Q: The target is a toxin from Methylopila, possibly a single domain of it: MAYRTTAAAKADLFALFRYGVENFGVAKADAYFSDLLDALDLVSDAPGVGVARPELDPPCRVLFHRLHAIYYGVESDGGVLILRVLHATRDWRRHL

The starting minibinder is: SRLRERIKQAFIAELSEAADRLGVSPEEKEKYLQAVRAGEDMKDVLFELVANAPKKNERSRAFLKLLHVIDGI

Modelled complex:
Amino acid sequence: MAYRTTAAAKADLFALFRYGVENFGVAKADAYFSDLLDALDLVSDAPGVGVARPELDPPCRVLFHRLHAIYYGVESDGGVLILRVLHATRDWRRHL
Amino acid sequence: SRLRERIKQAFIAELSEAADRLGVSPEEKEKYLQAVRAGEDMKDVLFELVANAPKKNERSRAFLKLLHVIDGI
């Protein structure tokens, strides 16, 4: 089952890909982004792999993948909604 | 604007080629193309393509090409 993405998650994914191209070059950015897309497939196929964070708003699950944290929810039909993809070292604490 | 329409037409052309490379069925490809023609956000259609693509190992390259059309990166 394919995952869905929020507008915020799309913006996150675009920004991290652009950052990678600008700072590390196309080859490395392409490899990292391909690996990240595989991680999104993993959470879609096995939603239990992330850590439950019921205290967050919205309540969600989080999978740490390399340099990024993938925040996602599981819908009532079992489908996965990717909420955010944020750099692991900074930023959700400032926005909670 | 004339620039937005040219970008839209370039995106449609690249989207058609990307869908073929990613193994998208002719029926699903036409749905993506019609969504863009109907005025759906090109980035939204791009992410739907990537999330649902049958061929996983070419998704990142397709993403790059289509974003280049939109943003010129």

A: Every structure and outcome here comes from computation, and no affinity has been measured.

Q: In the first round, what are the binder changes S60H and L64Q likely to do to binding?

A: Likely diminish it. Both sit in helix 4. S60 hydrogen-bonds to the target's D30, including its backbone, whereas histidine only rests against D30 and S34. Q64 keeps leucine's contact with target F17. The lost hydrogen bonds are a plausible cause, though the pairing prevents certainty. The starting design remains the incumbent.

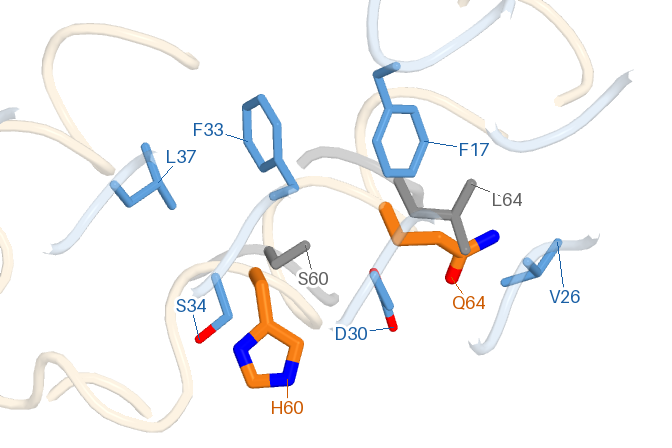
S60H and L64Q near target F17, D30 and S34, with old side chains gray, new ones orange and target residues blue. Each close-up shows one of several predicted models, with close polar atoms joined by dashes; the text goes by what most predictions agree on, which may be fewer bonds.

Q: Tell me plainly whether K56I helps or harms binding.

A: It harms predicted binding badly. K56, in a binder loop, only grazes the target's D41, and the variant cannot be placed reliably. So faint a contact hardly explains the loss; perhaps the loop needs a polar residue.

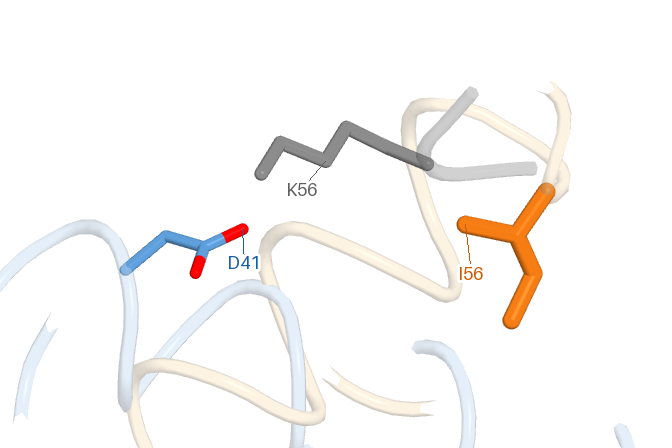
K56I laid onto the earlier design's pose, beside target D41.

Q: Is R59K a gain or a loss for binding, in your view?

A: Seemingly a large loss, by prediction. R59, in helix 4, lies against the target's L37 and forms salt bridges with D38 and D41. With lysine, no dependable complex emerges. The charge is unchanged, so arginine's reach and broad guanidinium group probably matter for spanning those aspartates.

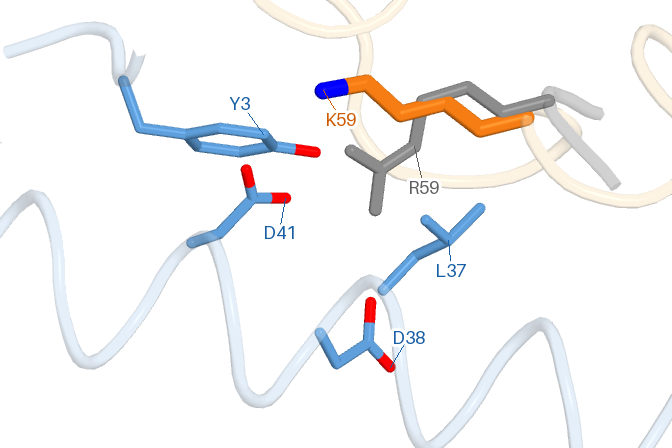
R59K near target L37, D38 and D41.

Q: Is the binder improved by N52A with S60I?

A: It appears not; predicted binding worsens sharply. N52, in helix 3, merely brushes the target's A2, while isoleucine lacks the hydroxyl S60 offers target D30. That makes S60I the likelier culprit, but the binder's placement becomes uncertain and neither change is isolated.

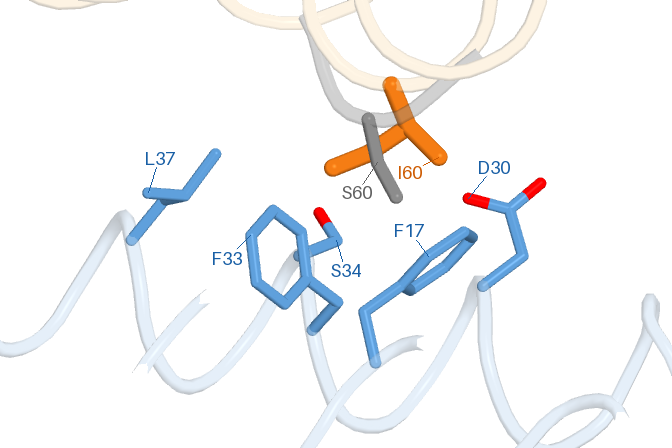
S60I near target D30, F33 and S34.

Q: If we introduce S60A alone, should we expect improvement?

A: No, expect a steep decline. Alanine fits against the target's D30, F33 and S34, but the hydrogen bonds to D30 vanish, and binder I73 leaves target R18. Since alanine is essentially serine without its hydroxyl, that group appears to be an anchor.

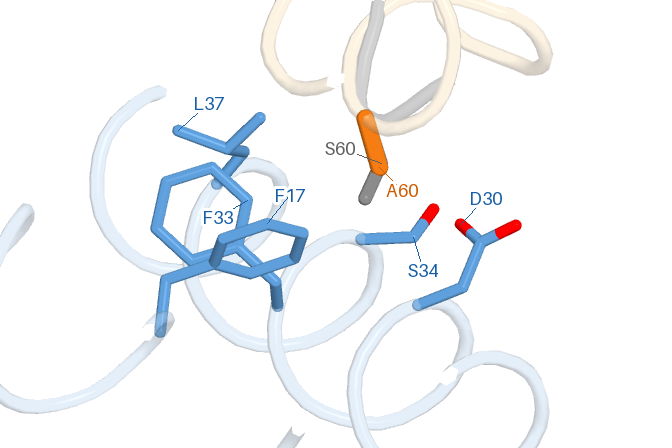
S60A near target D30, F33 and S34.

Q: What's R59N likely to do to binding?

A: Likely diminish it greatly, leaving no trustworthy model of the complex. Short, neutral asparagine cannot reproduce arginine's salt bridges to the target's D38 and D41. Taken with the lysine result, this suggests the site needs both charge and shape.

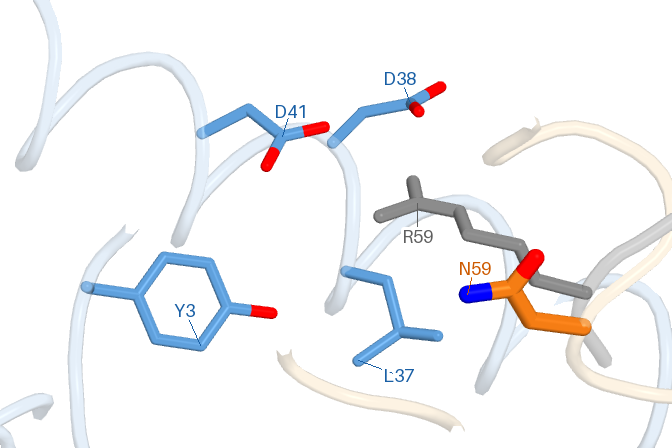
R59N near target L37, D38 and D41.

Q: Do K43E and H68Q together help or harm?

A: They help predicted binding, and this design becomes the incumbent. In helix 3, K43 hardly reaches the target's F14, whereas E43 settles against it. Position 68, in helix 4, has no lasting target contact either way. Binder L67 also replaces I73 against target R18. Glutamate may suit a region bearing the target's positive K10 and R18, though the credit cannot be divided.

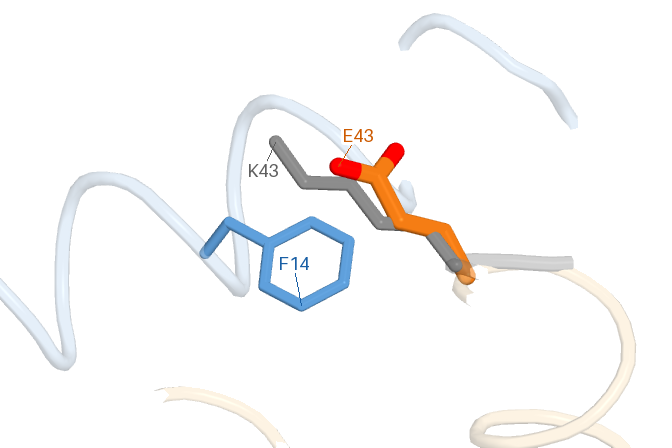
K43E beside target F14.

Q: Would you call V50F a gain or a loss?

A: Seemingly a heavy loss in predicted binding. V50, in helix 3, nestles against the target's L37, which phenylalanine scarcely meets. Binder S60 also loses target F33, and binder R61 loses a backbone hydrogen bond to target D30. The ring is probably too bulky, disturbing helix 4 as well.

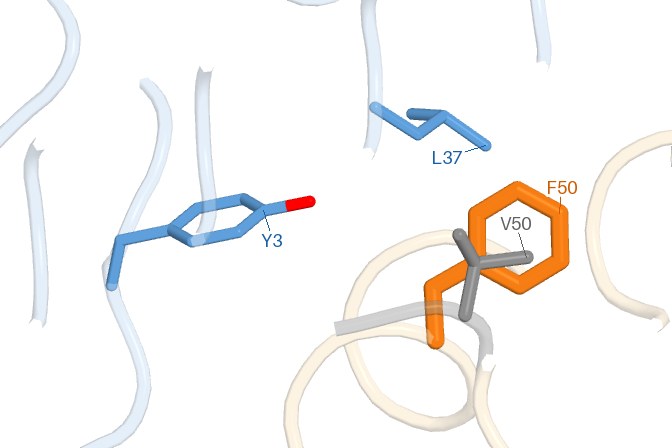
V50F near target Y3 and L37.

Q: Is the binder improved by L46T with D71N?

A: It appears not; modelled binding is far worse. L46, in helix 3, leans on the target's F14, and D71, in helix 4, forms a salt bridge with target R18. Neither replacement holds its contact, and binder L67 loses R18 too. Either the reduced hydrophobic surface or the missing charge could be responsible.

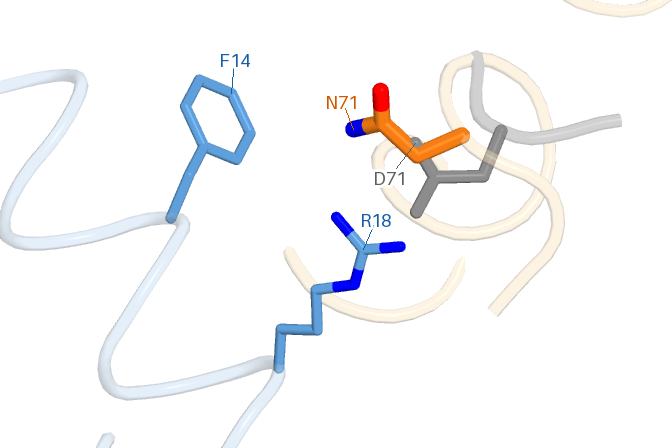
D71N near target F14 and R18.

Q: Should we expect improvement from F47Y with S60F?

A: No, expect a severe decline, with no credible bound arrangement. F47, in helix 3, touches the target's K10, L13 and F14, and tyrosine adds a hydroxyl there. S60F trades the hydrogen bonds to target D30 for a bulky ring. Given the alanine result, that could suffice, so tyrosine's own effect is unknown.

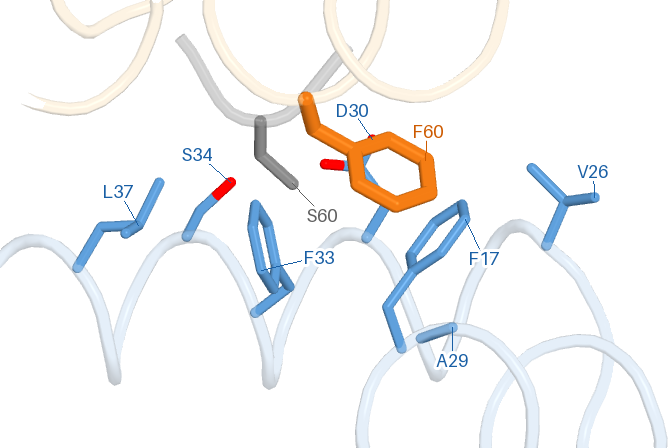
S60F near target D30, F33 and S34.

Q: What's L64S likely to do to binding?

A: Likely nothing much, so the incumbent stays. Serine still touches the target's F17. Elsewhere, binder E43 gains a salt bridge to target R18 and binder F47 reaches target Y3 and T5, while helix 4 sheds contacts with target F33 and D30. Leucine seems dispensable, which points toward S60H as the first round's problem.

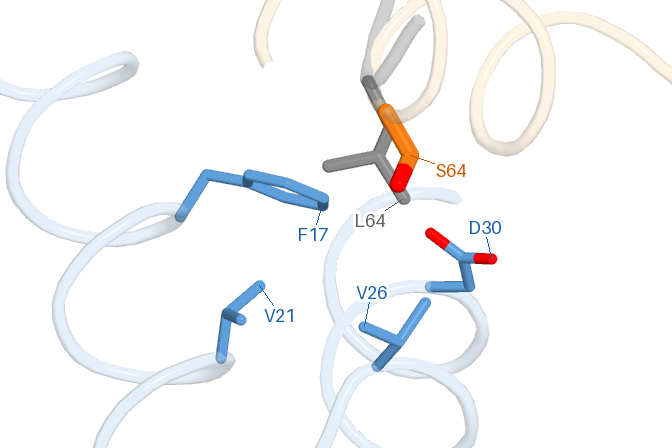
L64S near target F17 and V26.

Q: Tell me plainly whether K31R helps or harms.

A: It helps, according to the prediction, and joins the incumbent. Position 31 is in helix 2, where neither lysine nor arginine keeps contact with the target. The contacts don't explain this gain; an effect on the binder's own fold is only a guess.

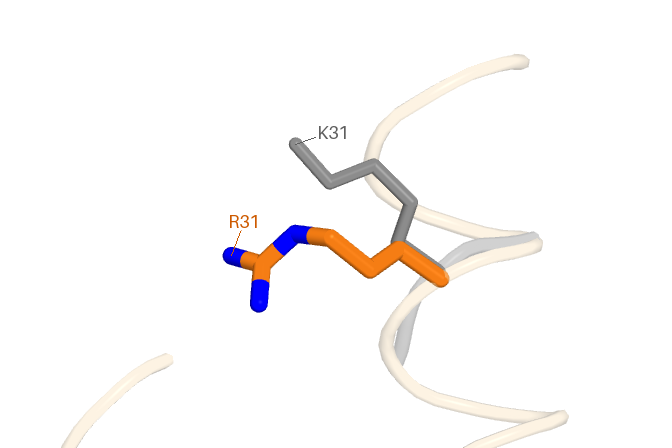
K31R, with no target residue close enough to be drawn.

Q: Is F47W a gain or a loss?

A: Seemingly a gain in predicted binding, and it is carried forward. Tryptophan keeps phenylalanine's contacts with the target's K10, L13 and F14, extends to Y3, T5 and L37, and hydrogen-bonds to T5. The larger indole probably fills this largely hydrophobic patch better, while its NH offers a donor that phenylalanine lacks. Binder E43 also pairs with target R18, and binder L64 and L67 reach target V26 and F17, respectively.

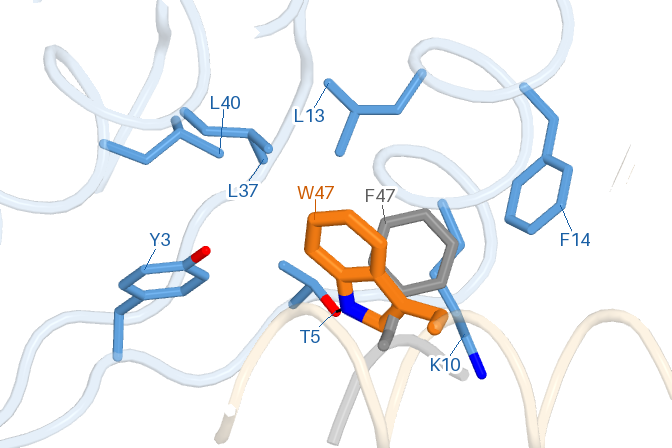
F47W among target Y3, T5, K10, L13, F14 and L37.

Q: Is the binder improved by D44E?

A: It appears not; predicted binding hardly changes. Either acid at this helix 3 position forms a salt bridge with the target's K10. Glutamate also lies along that lysine, and binder W47 reaches target L40, without evident benefit. The flexible lysine probably accommodates either length, and the incumbent keeps D44.

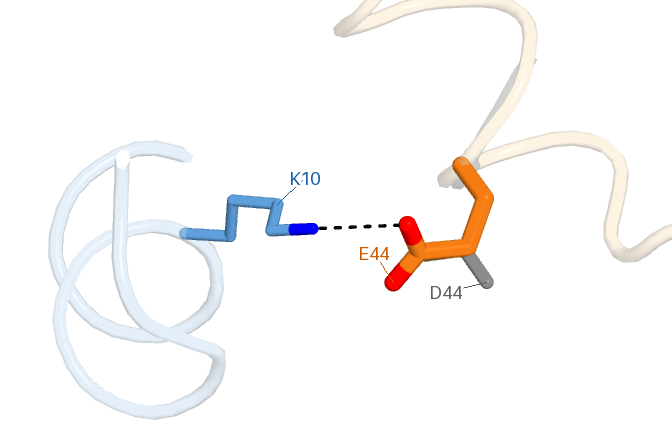
D44E beside target K10.

Q: If we introduce L46F, should we expect improvement?

A: No, expect a large decline. Phenylalanine gives up leucine's contact with the target's F14, although binder L66 picks that residue up. Binder E43 loses its salt bridge to target R18, W47 its hydrogen bond to target T5, and V50 its contact with target L37. The ring may unseat helix 3. Both it and the earlier threonine lose F14, suggesting that leucine's particular shape matters.

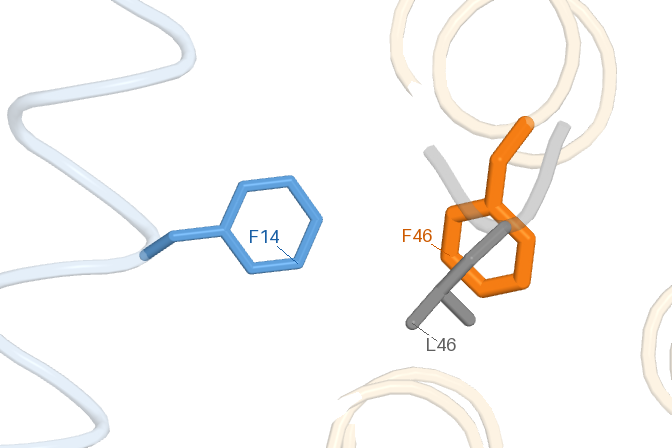
L46F beside target F14.

Q: What are E43A and S60R likely to do to binding?

A: Likely diminish it drastically; the binder's position becomes unreliable. Alanine removes the glutamate that meets the target's F14 and R18. Arginine might seem a natural partner for target D30, but is probably too long for the space serine occupies. Either change could contribute.

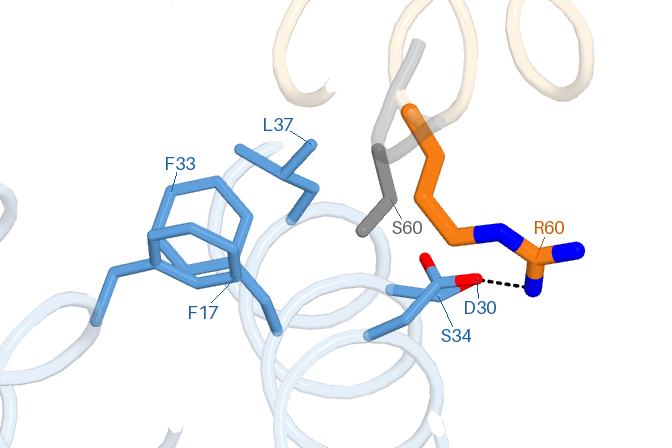
S60R near target D30, F33 and S34.

Q: Does F63M with D71G help or harm?

A: It harms predicted binding greatly. In helix 4, methionine retains F63's contacts with the target's F14, F17 and F33, though perhaps less snugly than a ring. Glycine removes D71's salt bridge to target R18 and may loosen the helix end, where binder L67 also loses R18. New contacts, from binder G72's backbone to R18 and from binder I73 to target V21, don't compensate. Both variants lacking D71 fare badly, but each carries another change.

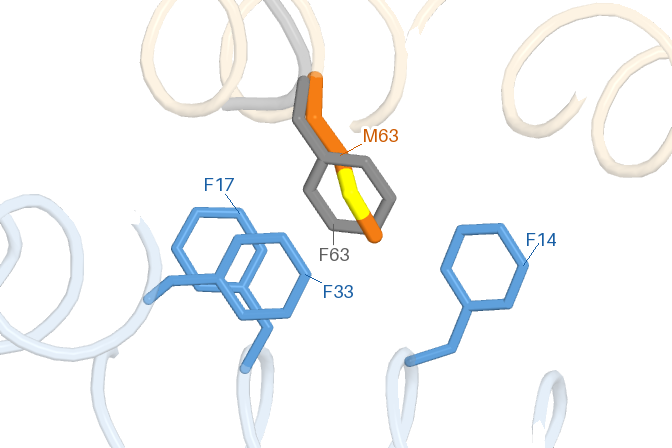
F63M among target F14, F17 and F33.

Q: In your view, is R61N a gain or a loss?

A: Seemingly neither; a predicted wash. This helix 4 position exchanges a salt bridge with the target's D30 for a backbone hydrogen bond to it, and binder W47 reaches target L40. Unlike R59, this arginine appears replaceable, perhaps because binder S60 already holds D30. The incumbent is unchanged.

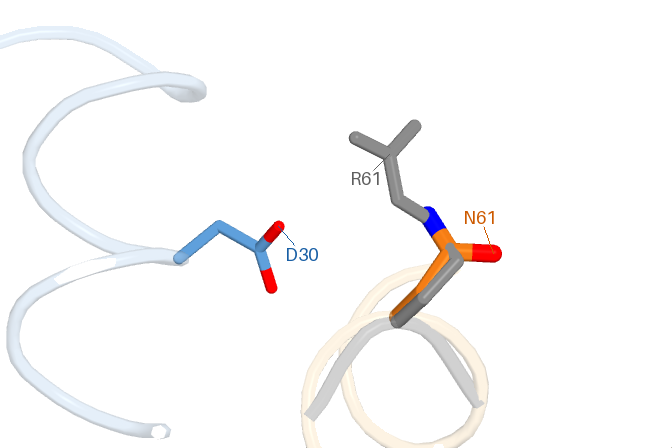
R61N beside target D30.

Q: Is the binder improved by L64F?

A: It appears not; predicted binding stays about level. Phenylalanine keeps leucine's contacts with the target's F17 and V26 and adds V21. Binder W47 gains target L40, while binder S60 loses target F33. With serine also neutral here, side-chain size seems to matter little, and L64 stays.

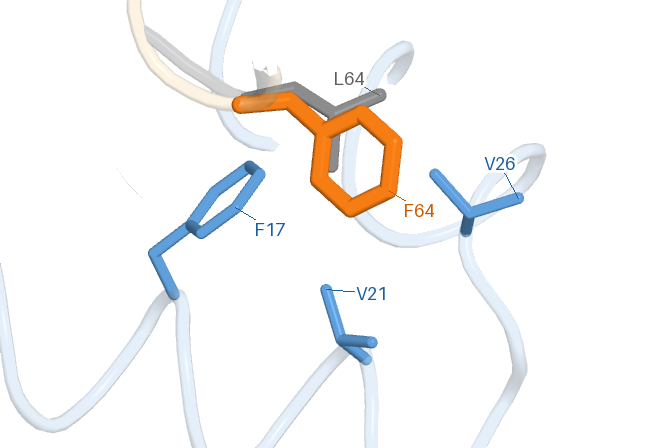
L64F near target F17, V21 and V26.

Q: Which design is best overall?

A: The incumbent carrying K31R, K43E, F47W and H68Q, which is predicted to bind far better than the start, with a confidently modelled interface. Its sequence is: SRLRERIKQAFIAELSEAADRLGVSPEEKERYLQAVRAGEDMEDVLWELVANAPKKNERSRAFLKLLQVIDGI

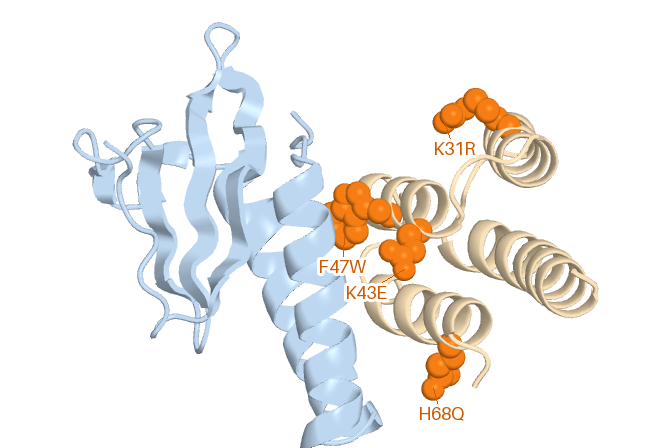
The whole final complex, with the target pale blue, the binder pale orange and side chains that differ from the start as orange spheres.

Q: What does this target want from a binder?

A: The predictions favor helices 3 and 4 covering the target's hydrophobic stretch around L13, F14, F17, F33 and L37, flanked by polar anchors. On the binder, that means tryptophan at 47, leucine at 46 and compact valine at 50, with F63 and L67 completing the cover. The clearest anchors are serine at 60 for target D30 and arginine at 59 for target D38 and D41. Either acid at 44 suits target K10. Binder E43 and D71 pair with target R18, though their evidence comes only from paired changes.

Binder positions 61 and 64 look tolerant, while K56 and R31 are favored for reasons the contacts leave open. The predictions argue against replacing S60 or R59, even conservatively, and against phenylalanine at 46 or 50. Of the enlarged hydrophobic side chains, only tryptophan at 47 brings a predicted gain.